# Tuning an antibody against a LytTr domain

The starting design is an antibody Fv, a paired heavy and light variable domain, set against a LytTr DNA-binding domain-containing protein from Arcicella. Every structure and outcome here is computed rather than measured, so real binding may differ.

Target: MNLQPLRPAPFGNFTVKVINLLGKKYLLVPDQAKMRRVLLKDIVRLEGVRNYTLIHLTNGEVMISSRTLKVYDYVLEGADFLRIHKAHLINMKCLHRYEAEGMFAVMQNKDKISISRRKRKDFQDRIAIK

Starting design: VH: QVQLQQSGAELSKPGASVKMSCKASGYTFDNVGIHWIKQRPGQGLEWIGYIVPEVGDTEYNQNFKDKATLTADKSSSTAYMELSSLTSEDSAVYYCARDTITGFYWGQGTTLTVSS VL: DIQLTQSPSSLAVSAGDNVTMSCKSSQSVLHKTLKRNFLAWYQQKPGQSPKLLIYWASNRYSGVPDRFTGSGSGTDFTLTISRVQVEDLAIYYCHQYLSGDTFGGGTKLEIK

Predicted starting complex, target first:
Amino acid sequence: MNLQPLRPAPFGNFTVKVINLLGKKYLLVPDQAKMRRVLLKDIVRLEGVRNYTLIHLTNGEVMISSRTLKVYDYVLEGADFLRIHKAHLINMKCLHRYEAEGMFAVMQNKDKISISRRKRKDFQDRIAIK
Amino acid sequence: QVQLQQSGAELSKPGASVKMSCKASGYTFDNVGIHWIKQRPGQGLEWIGYIVPEVGDTEYNQNFKDKATLTADKSSSTAYMELSSLTSEDSAVYYCARDTITGFYWGQGTTLTVSS
Amino acid sequence: DIQLTQSPSSLAVSAGDNVTMSCKSSQSVLHKTLKRNFLAWYQQKPGQSPKLLIYWASNRYSGVPDRFTGSGSGTDFTLTISRVQVEDLAIYYCHQYLSGDTFGGGTKLEIK
Repeated sequence: MNLQPLRPAPFGNFTVKVINLLGKKYLLVPDQAKMRRVLLKDIVRLEGVRNYTLIHLTNGEVMISSRTLKVYDYVLEGADFLRIHKAHLINMKCLHRYEAEGMFAVMQNKDKISISRRKRKDFQDRIAIK
Repeated sequence: QVQLQQSGAELSKPGASVKMSCKASGYTFDNVGIHWIKQRPGQGLEWIGYIVPEVGDTEYNQNFKDKATLTADKSSSTAYMELSSLTSEDSAVYYCARDTITGFYWGQGTTLTVSS
Repeated sequence: DIQLTQSPSSLAVSAGDNVTMSCKSSQSVLHKTLKRNFLAWYQQKPGQSPKLLIYWASNRYSGVPDRFTGSGSGTDFTLTISRVQVEDLAIYYCHQYLSGDTFGGGTKLEIK
């Protein structure tokens, strides 16, 4: 894991959003002085830490965004992402299995993510439809 | 360079309310958390709560839920704290601070004096 | 809630001395993904706001002299000041920011 102190991002009108380009959906995320386009299918999960969000990618990279996890809740509404914990937003297309004992979502990258009691029913309902 | 500029000293009477401000510059205001911290004369640091201006989320220390109200104005990059039903126990310096994964970066403080 | 206990509450030393102060948390402050202890140290000189000295338990903030050393992990943390100088007169606070925000009670450093 490549962890570095966050540098101040350039201040300006950098808006996190989902865009469609040639039939593919991307998340626009500020990366230093530029916007980075990240394919939604390449995002395994988002993890909140303070006012920052860690974006876990399928290639093992973890991006650090200076936006709160709740910003991503709004931005990714309707994009098959599910908030399963105060600190965890997962891509349902990257879910490998549910471990009912212990209440974990196991992601394709083998991460085990705790499901909060408040989110348990919604998660169980979502996996039942699939 | 990140700067938090707080409003000037306040002199208030018991029972009144006061609203103080914390203006941010040098970073995008609405996508970071702004915290408020109380320090009574000669006392330690007491966390009041925070606001995330972009989404309006707040969280309060239980001891301050009926005392403090946190708001923000994104257009002016300013966070506000209103203290209600003032008593002498509210006389303190109040700091705002920017929330980061490397800790807090503090404003200069606003001194509130509540006297009869 | 994570509680922080600082000790001693105060100490007085001569310039040039080395000092050590402690911050103990009731729970681990280690962030599992970042693998950092979310513990900071602040210096508050008389009449001033707190200033960040140490983040992630042991990382000096920019411009902080190397005589300030943070150490520890999990629940037990230490701030050491070597060759204390007169301008180090301050109250030192620890702060956990893993789960909510909690400050220690402070350690007041006086220079004889």

Numbering runs sequentially along each chain. Antibody residues are labelled heavy or light, and unlabelled residues belong to the target.

The Fv sits around the target loop bearing R50, which forms salt bridges with heavy D99 and light D101 and hydrogen bonds with the backbone of light Y97 and light G100. Heavy I101 rests on Y52, while light CDR-L1 covers E47, V49 and L54. Heavy E54 pairs with R67, and heavy D57 with K70.

## Round 1

Q: By best estimate, does light R36Y strengthen, weaken or preserve predicted binding?

A: Weakens it, by this estimate. The CDR-L1 arginine has no stable target contact, and tyrosine only grazes L3 and P5. These contacts don't explain the drop. The starting design remains the running best.

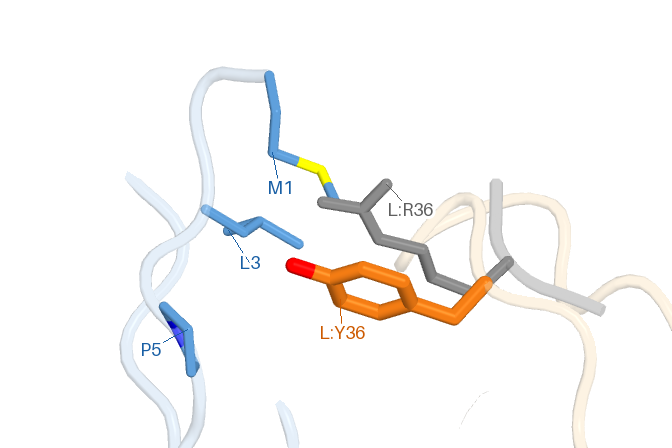
Light R36Y near target M1, L3 and P5, with the old side chain gray, the new one orange and target residues blue. Throughout, dashed lines are the polar contacts of just the one model drawn; the discussion ignores those that don't recur across predictions.

## Round 2

Q: Does heavy G26L/T100S/I101T with light Y55H hurt or help?

A: Hurts badly, in the prediction, leaving no reliable pose. Heavy G26 and light Y55 have no stable contacts to lose, and heavy T100 only brushes R50 and Y52. Polar threonine may replace heavy I101 poorly against Y52, but no mutation is isolated.

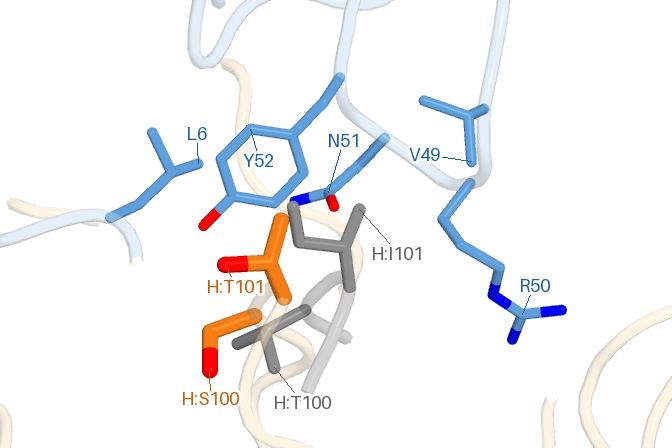
Heavy I101T/T100S laid onto the earlier pose, near target V49, R50 and Y52.

## Round 3

Q: What is the expected outcome of heavy T28M?

A: Likely comparable to the running best, which stays. Methionine reaches from a previously idle CDR-H1 position to skim F14 and R67, while heavy V52 loses its packing on T68. Such glancing contact seems to add little.

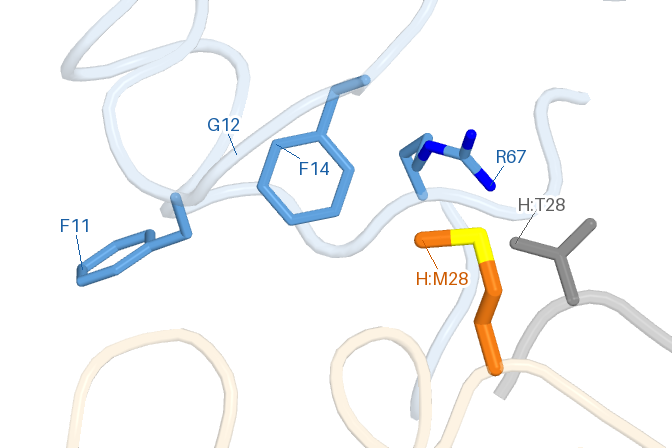
Heavy T28M near target F11, F14 and R67.

## Round 4

Q: Would heavy Y27S with light Y97H/D101N be expected to raise or lower binding?

A: Lower it sharply, most likely, and the pose becomes uncertain. Heavy Y27 has no stable target contact, but both light residues hold R50. Asparagine cannot keep light D101's salt bridge, a plausible cause alongside the replacement of light Y97's ring.

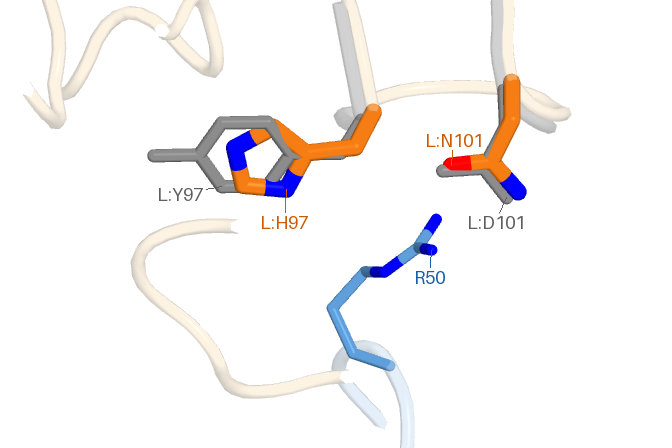
Light Y97H/D101N laid onto the earlier pose, beside target R50.

## Round 5

Q: Does heavy Y27Q leave predicted binding unchanged?

A: Yes, about unchanged in the prediction, so it is not kept. Neither side chain engages the target consistently. Heavy V55 takes over from heavy V52 on T68, and heavy D57 stops packing on K70. This tolerance points toward the light mutations as round 4's problem.

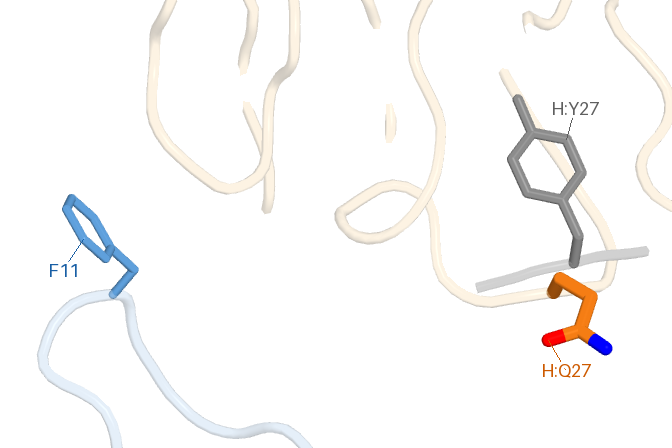
Heavy Y27Q near target F11.

## Round 6

Q: Does heavy T100S with light T33S/G100L strengthen, weaken or preserve predicted binding?

A: Strengthens it, by this estimate, and all three carry forward. In a shifted pose, heavy S100 packs on Y52, which threonine only brushed. Light S33 keeps the hydrogen bond to E47 but leaves L54, and light L100 retains the backbone bond to R50. Heavy-chain packing on T68 and K70 is lost, so the contacts don't clearly explain the gain.

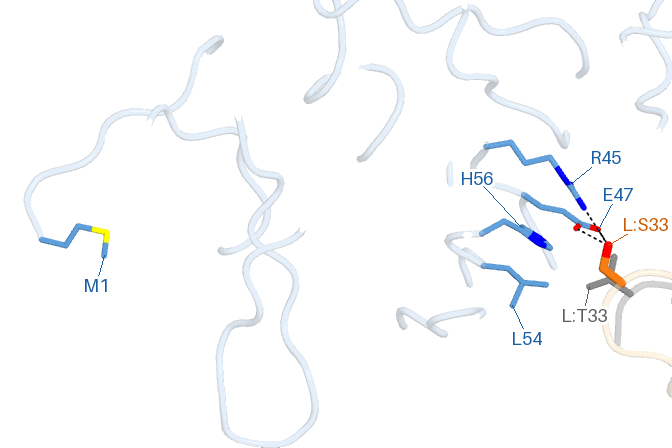
Light T33S near target E47, L54 and H56.

## Round 7

Q: Does heavy D57A/F104V with light F38M hurt or help?

A: Hurts greatly, as modelled, with no dependable pose. Alanine removes heavy D57's salt bridge to K70, flexible methionine replaces light F38's flat ring on V49, and valine shrinks heavy F104 at the fringe of R50. Any of these could contribute.

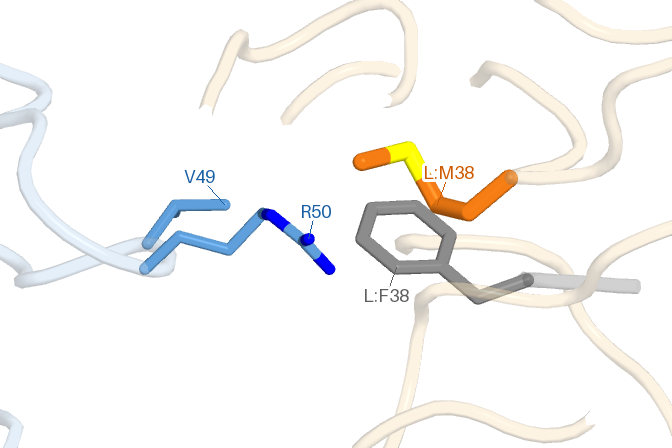
Light F38M beside target V49 and R50.

## Round 8

Q: How is heavy R98M/I101D with light L34N/L100R expected to fare?

A: Likely far worse than the running best, with no settled pose. Heavy R98 only grazes Y52, but heavy I101 now packs on V49, Y52 and I64, and light L34 on L54. Aspartate and asparagine probably suit these greasy surfaces poorly, while light R100 may repel R50.

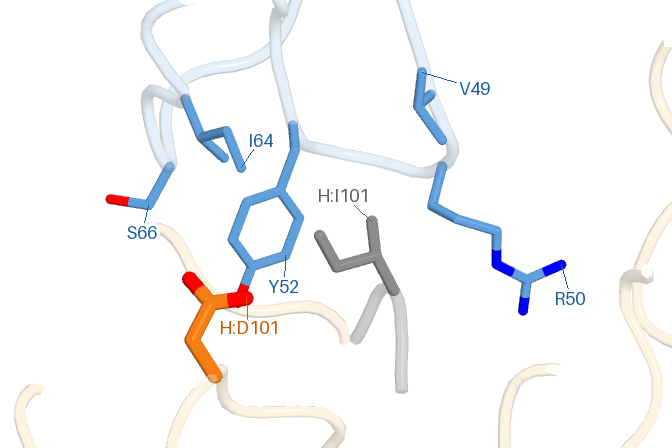
Heavy I101D laid onto the earlier pose, near target V49, Y52 and I64.

## Round 9

Q: Would heavy N31H/I101F with light H31F be expected to raise or lower binding?

A: Lower it greatly, most likely. Heavy H31 keeps the hydrogen bond to R67, and light F31 extends from V49 to L54. Heavy F101 keeps Y52 and I64 but leaves V49. As the pose shifts, R50 loses heavy D99's packing and light L100's backbone bond, suggesting that the larger rings disturb the fit.

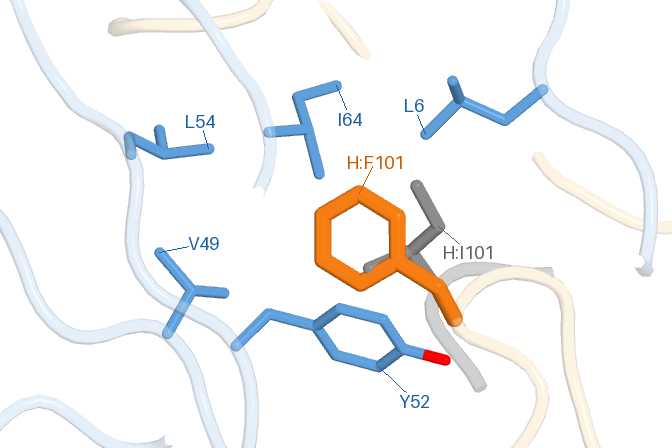
Heavy I101F near target V49, Y52 and I64, with the old binder laid onto the new pose.

## Round 10

Q: Does heavy N31D/E54R/I101L with light S33T leave predicted binding unchanged?

A: No, predicted binding goes up, making this the running best. In a shifted pose, heavy D31 forms a salt bridge with R67 and a backbone bond to N51. Heavy L101 trades I64 for L6 and R50, keeping V49 and Y52, and the restored light T33 regains L54. Heavy R54 swaps a salt bridge for a like charge near R67, so it may be a cost the others offset.

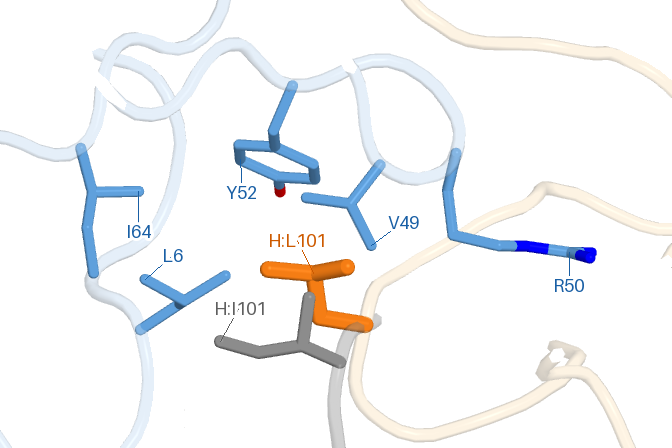
Heavy I101L among target L6, V49, R50 and Y52.

## Round 11

Q: Does heavy D99G strengthen, weaken or preserve predicted binding?

A: Weakens it severely, by this estimate, and no trustworthy pose remains. The aspartate both packs on R50 and pairs with its charge. Glycine can do neither and may loosen CDR-H3. As a lone mutation, this is good evidence that heavy D99 is an anchor.

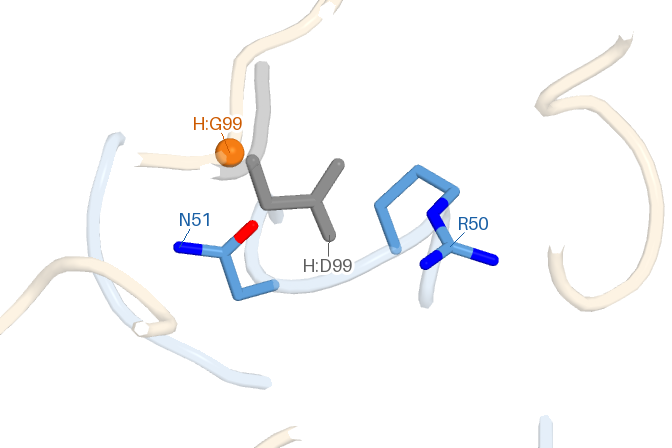
Heavy D99G beside target R50 and N51.

## Round 12

Q: Does heavy Y50F/R54H with light L34Y/Y55N hurt or help?

A: Hurts badly, in the prediction. Previously idle, heavy position 50 now packs on R50, N51 and T68. Heavy H54 leaves R67 for Y74, light Y34 adds V62 and I64, and light N55 loses a faint touch on P5. The shifted pose breaks heavy D99's salt bridge to R50, which probably outweighs the new packing.

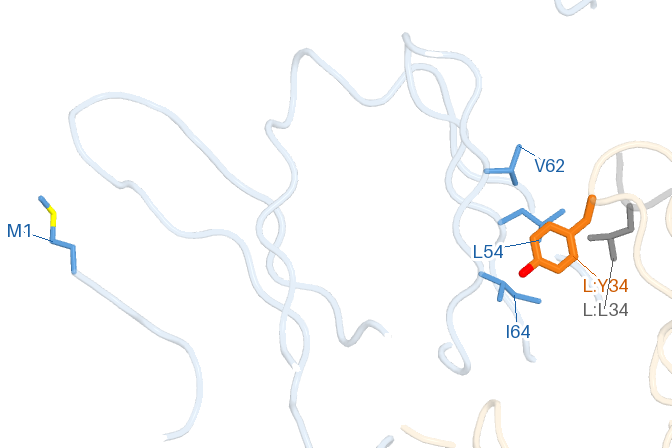
Light L34Y near target L54, V62 and I64.

## Round 13

Q: What is the expected outcome of heavy V32I with light R36D/Y55L/Y97K?

A: Likely much impaired, with the pose unresolved. Heavy V32 and light Y55 only graze N51 and P5 respectively, while light R36 now packs on L3. Lysine replaces light Y97's ring with a positive charge beside R50, a reasonable but unproven suspect.

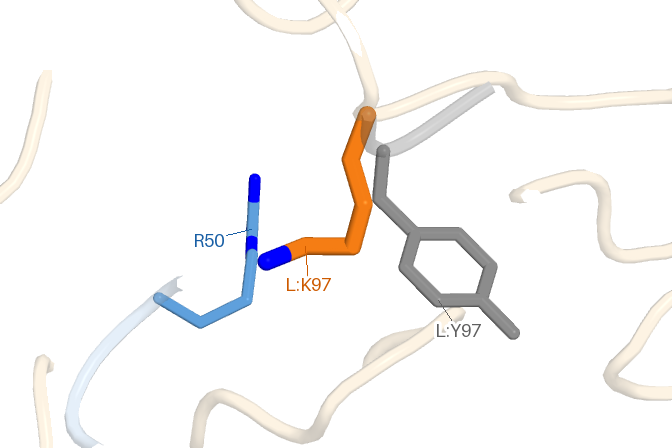
Light Y97K laid onto the earlier pose, beside target R50.

## Round 14

Q: Would heavy S100W with light K35W/W56L be expected to raise or lower binding?

A: Lower it markedly, most likely. Heavy W100 packs on P8 where serine skimmed R50, N51 and Y52. Light position 35 stays out of contact, light L56 loses tryptophan's packing on P5, and light H31 loses a hydrogen bond to E47. Crowding in CDR-H3 and the missing light ring could both matter.

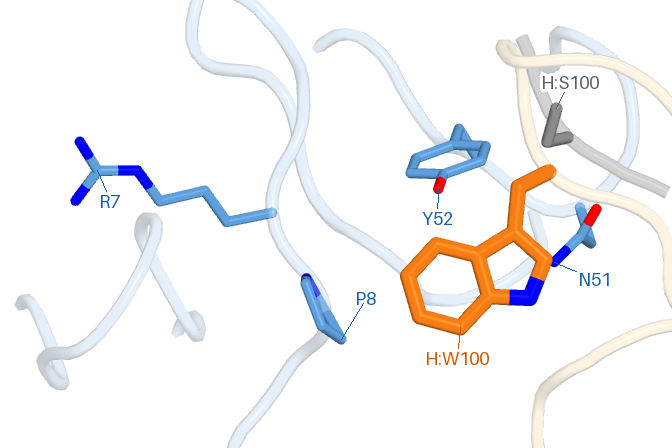
Heavy S100W near target P8, N51 and Y52.

## Round 15

Q: Does heavy E59L/L101M with light T33L/D101W leave predicted binding unchanged?

A: No, predicted binding falls steeply, and the Fv adopts a different pose. Hydrophobic replacements erase the salt bridges from heavy E59 to K86 and light D101 to R50, plus light T33's hydrogen bond to E47. Heavy M101 moves off V49 and R50 toward I64, S65 and S66. Those polar pairings may help orient the antibody.

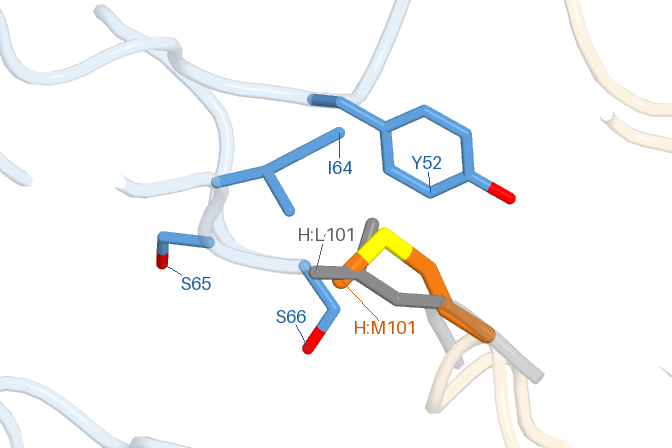
Heavy L101M near target Y52, I64, S65 and S66, with the old binder laid onto the new pose.

## Round 16

Q: Does heavy S100T with light F38L/Y97S strengthen, weaken or preserve predicted binding?

A: Weakens it greatly, by this estimate. Heavy T100 only brushes Y52, and light L38 loses the ring's firm packing on V49. Light S97 adds a hydrogen bond to R50, but the pose shifts and heavy L101 comes off that arginine. Smaller side chains may support this loop less well than the aromatics.

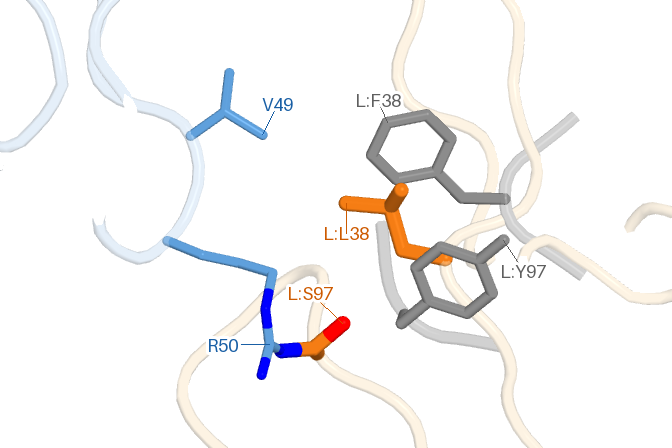
Light Y97S/F38L beside target V49 and R50.

## Round 17

Q: Does heavy V55L hurt or help?

A: Helps, in the prediction, and it is kept. Valine only grazes K70, whereas the longer leucine packs on both K70 and V71, plausibly filling a gap beside that helix. Heavy G33 and heavy D99 replace heavy D31 in backbone bonding to N51. The gain comes despite losing heavy D57's salt bridge to K70.

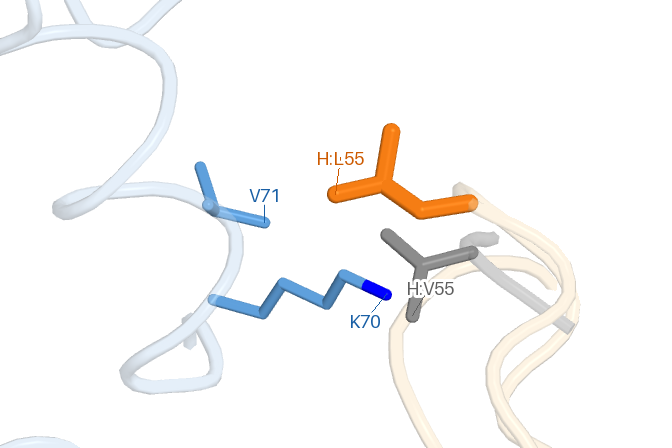
Heavy V55L against target K70 and V71.

## What this target wants

The best design overall is round 17's, carrying heavy N31D/E54R/V55L/T100S/I101L and light G100L. It is predicted to bind far better than the start, with a confidently modelled interface.

Final design: VH: QVQLQQSGAELSKPGASVKMSCKASGYTFDDVGIHWIKQRPGQGLEWIGYIVPRLGDTEYNQNFKDKATLTADKSSSTAYMELSSLTSEDSAVYYCARDSLTGFYWGQGTTLTVSS VL: DIQLTQSPSSLAVSAGDNVTMSCKSSQSVLHKTLKRNFLAWYQQKPGQSPKLLIYWASNRYSGVPDRFTGSGSGTDFTLTISRVQVEDLAIYYCHQYLSLDTFGGGTKLEIK

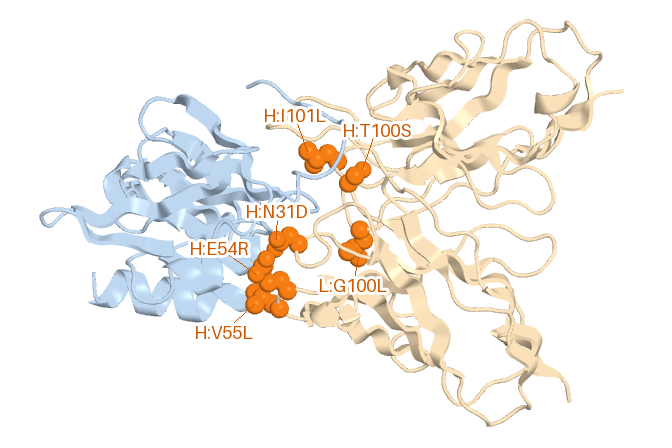
The final complex, with the target pale blue, the binder pale orange and side chains that differ from the start as orange spheres.

Above all, the predictions favor surrounding R50 with acids at heavy 99 and light 101, plus backbone hydrogen bonds from light 97 and light 100. Only heavy D99 is tested alone.

Around that anchor, they favor a branched hydrophobe at heavy 101 for V49 and Y52, a small residue at heavy 100, and aromatics at light 38, 56 and 97. Light L34 covers L54, and a hydroxyl at light 33 meets E47. Acids at heavy 31 and 59 complement R67 and K86. These preferences come from grouped mutations, whereas the benefit of leucine at heavy 55, against K70 and V71, is isolated.

The predictions argue against removing the acids around R50, adding positive charge beside it, making the hydrophobic contacts polar, or adding bulky rings that gain packing while loosening the hold on R50.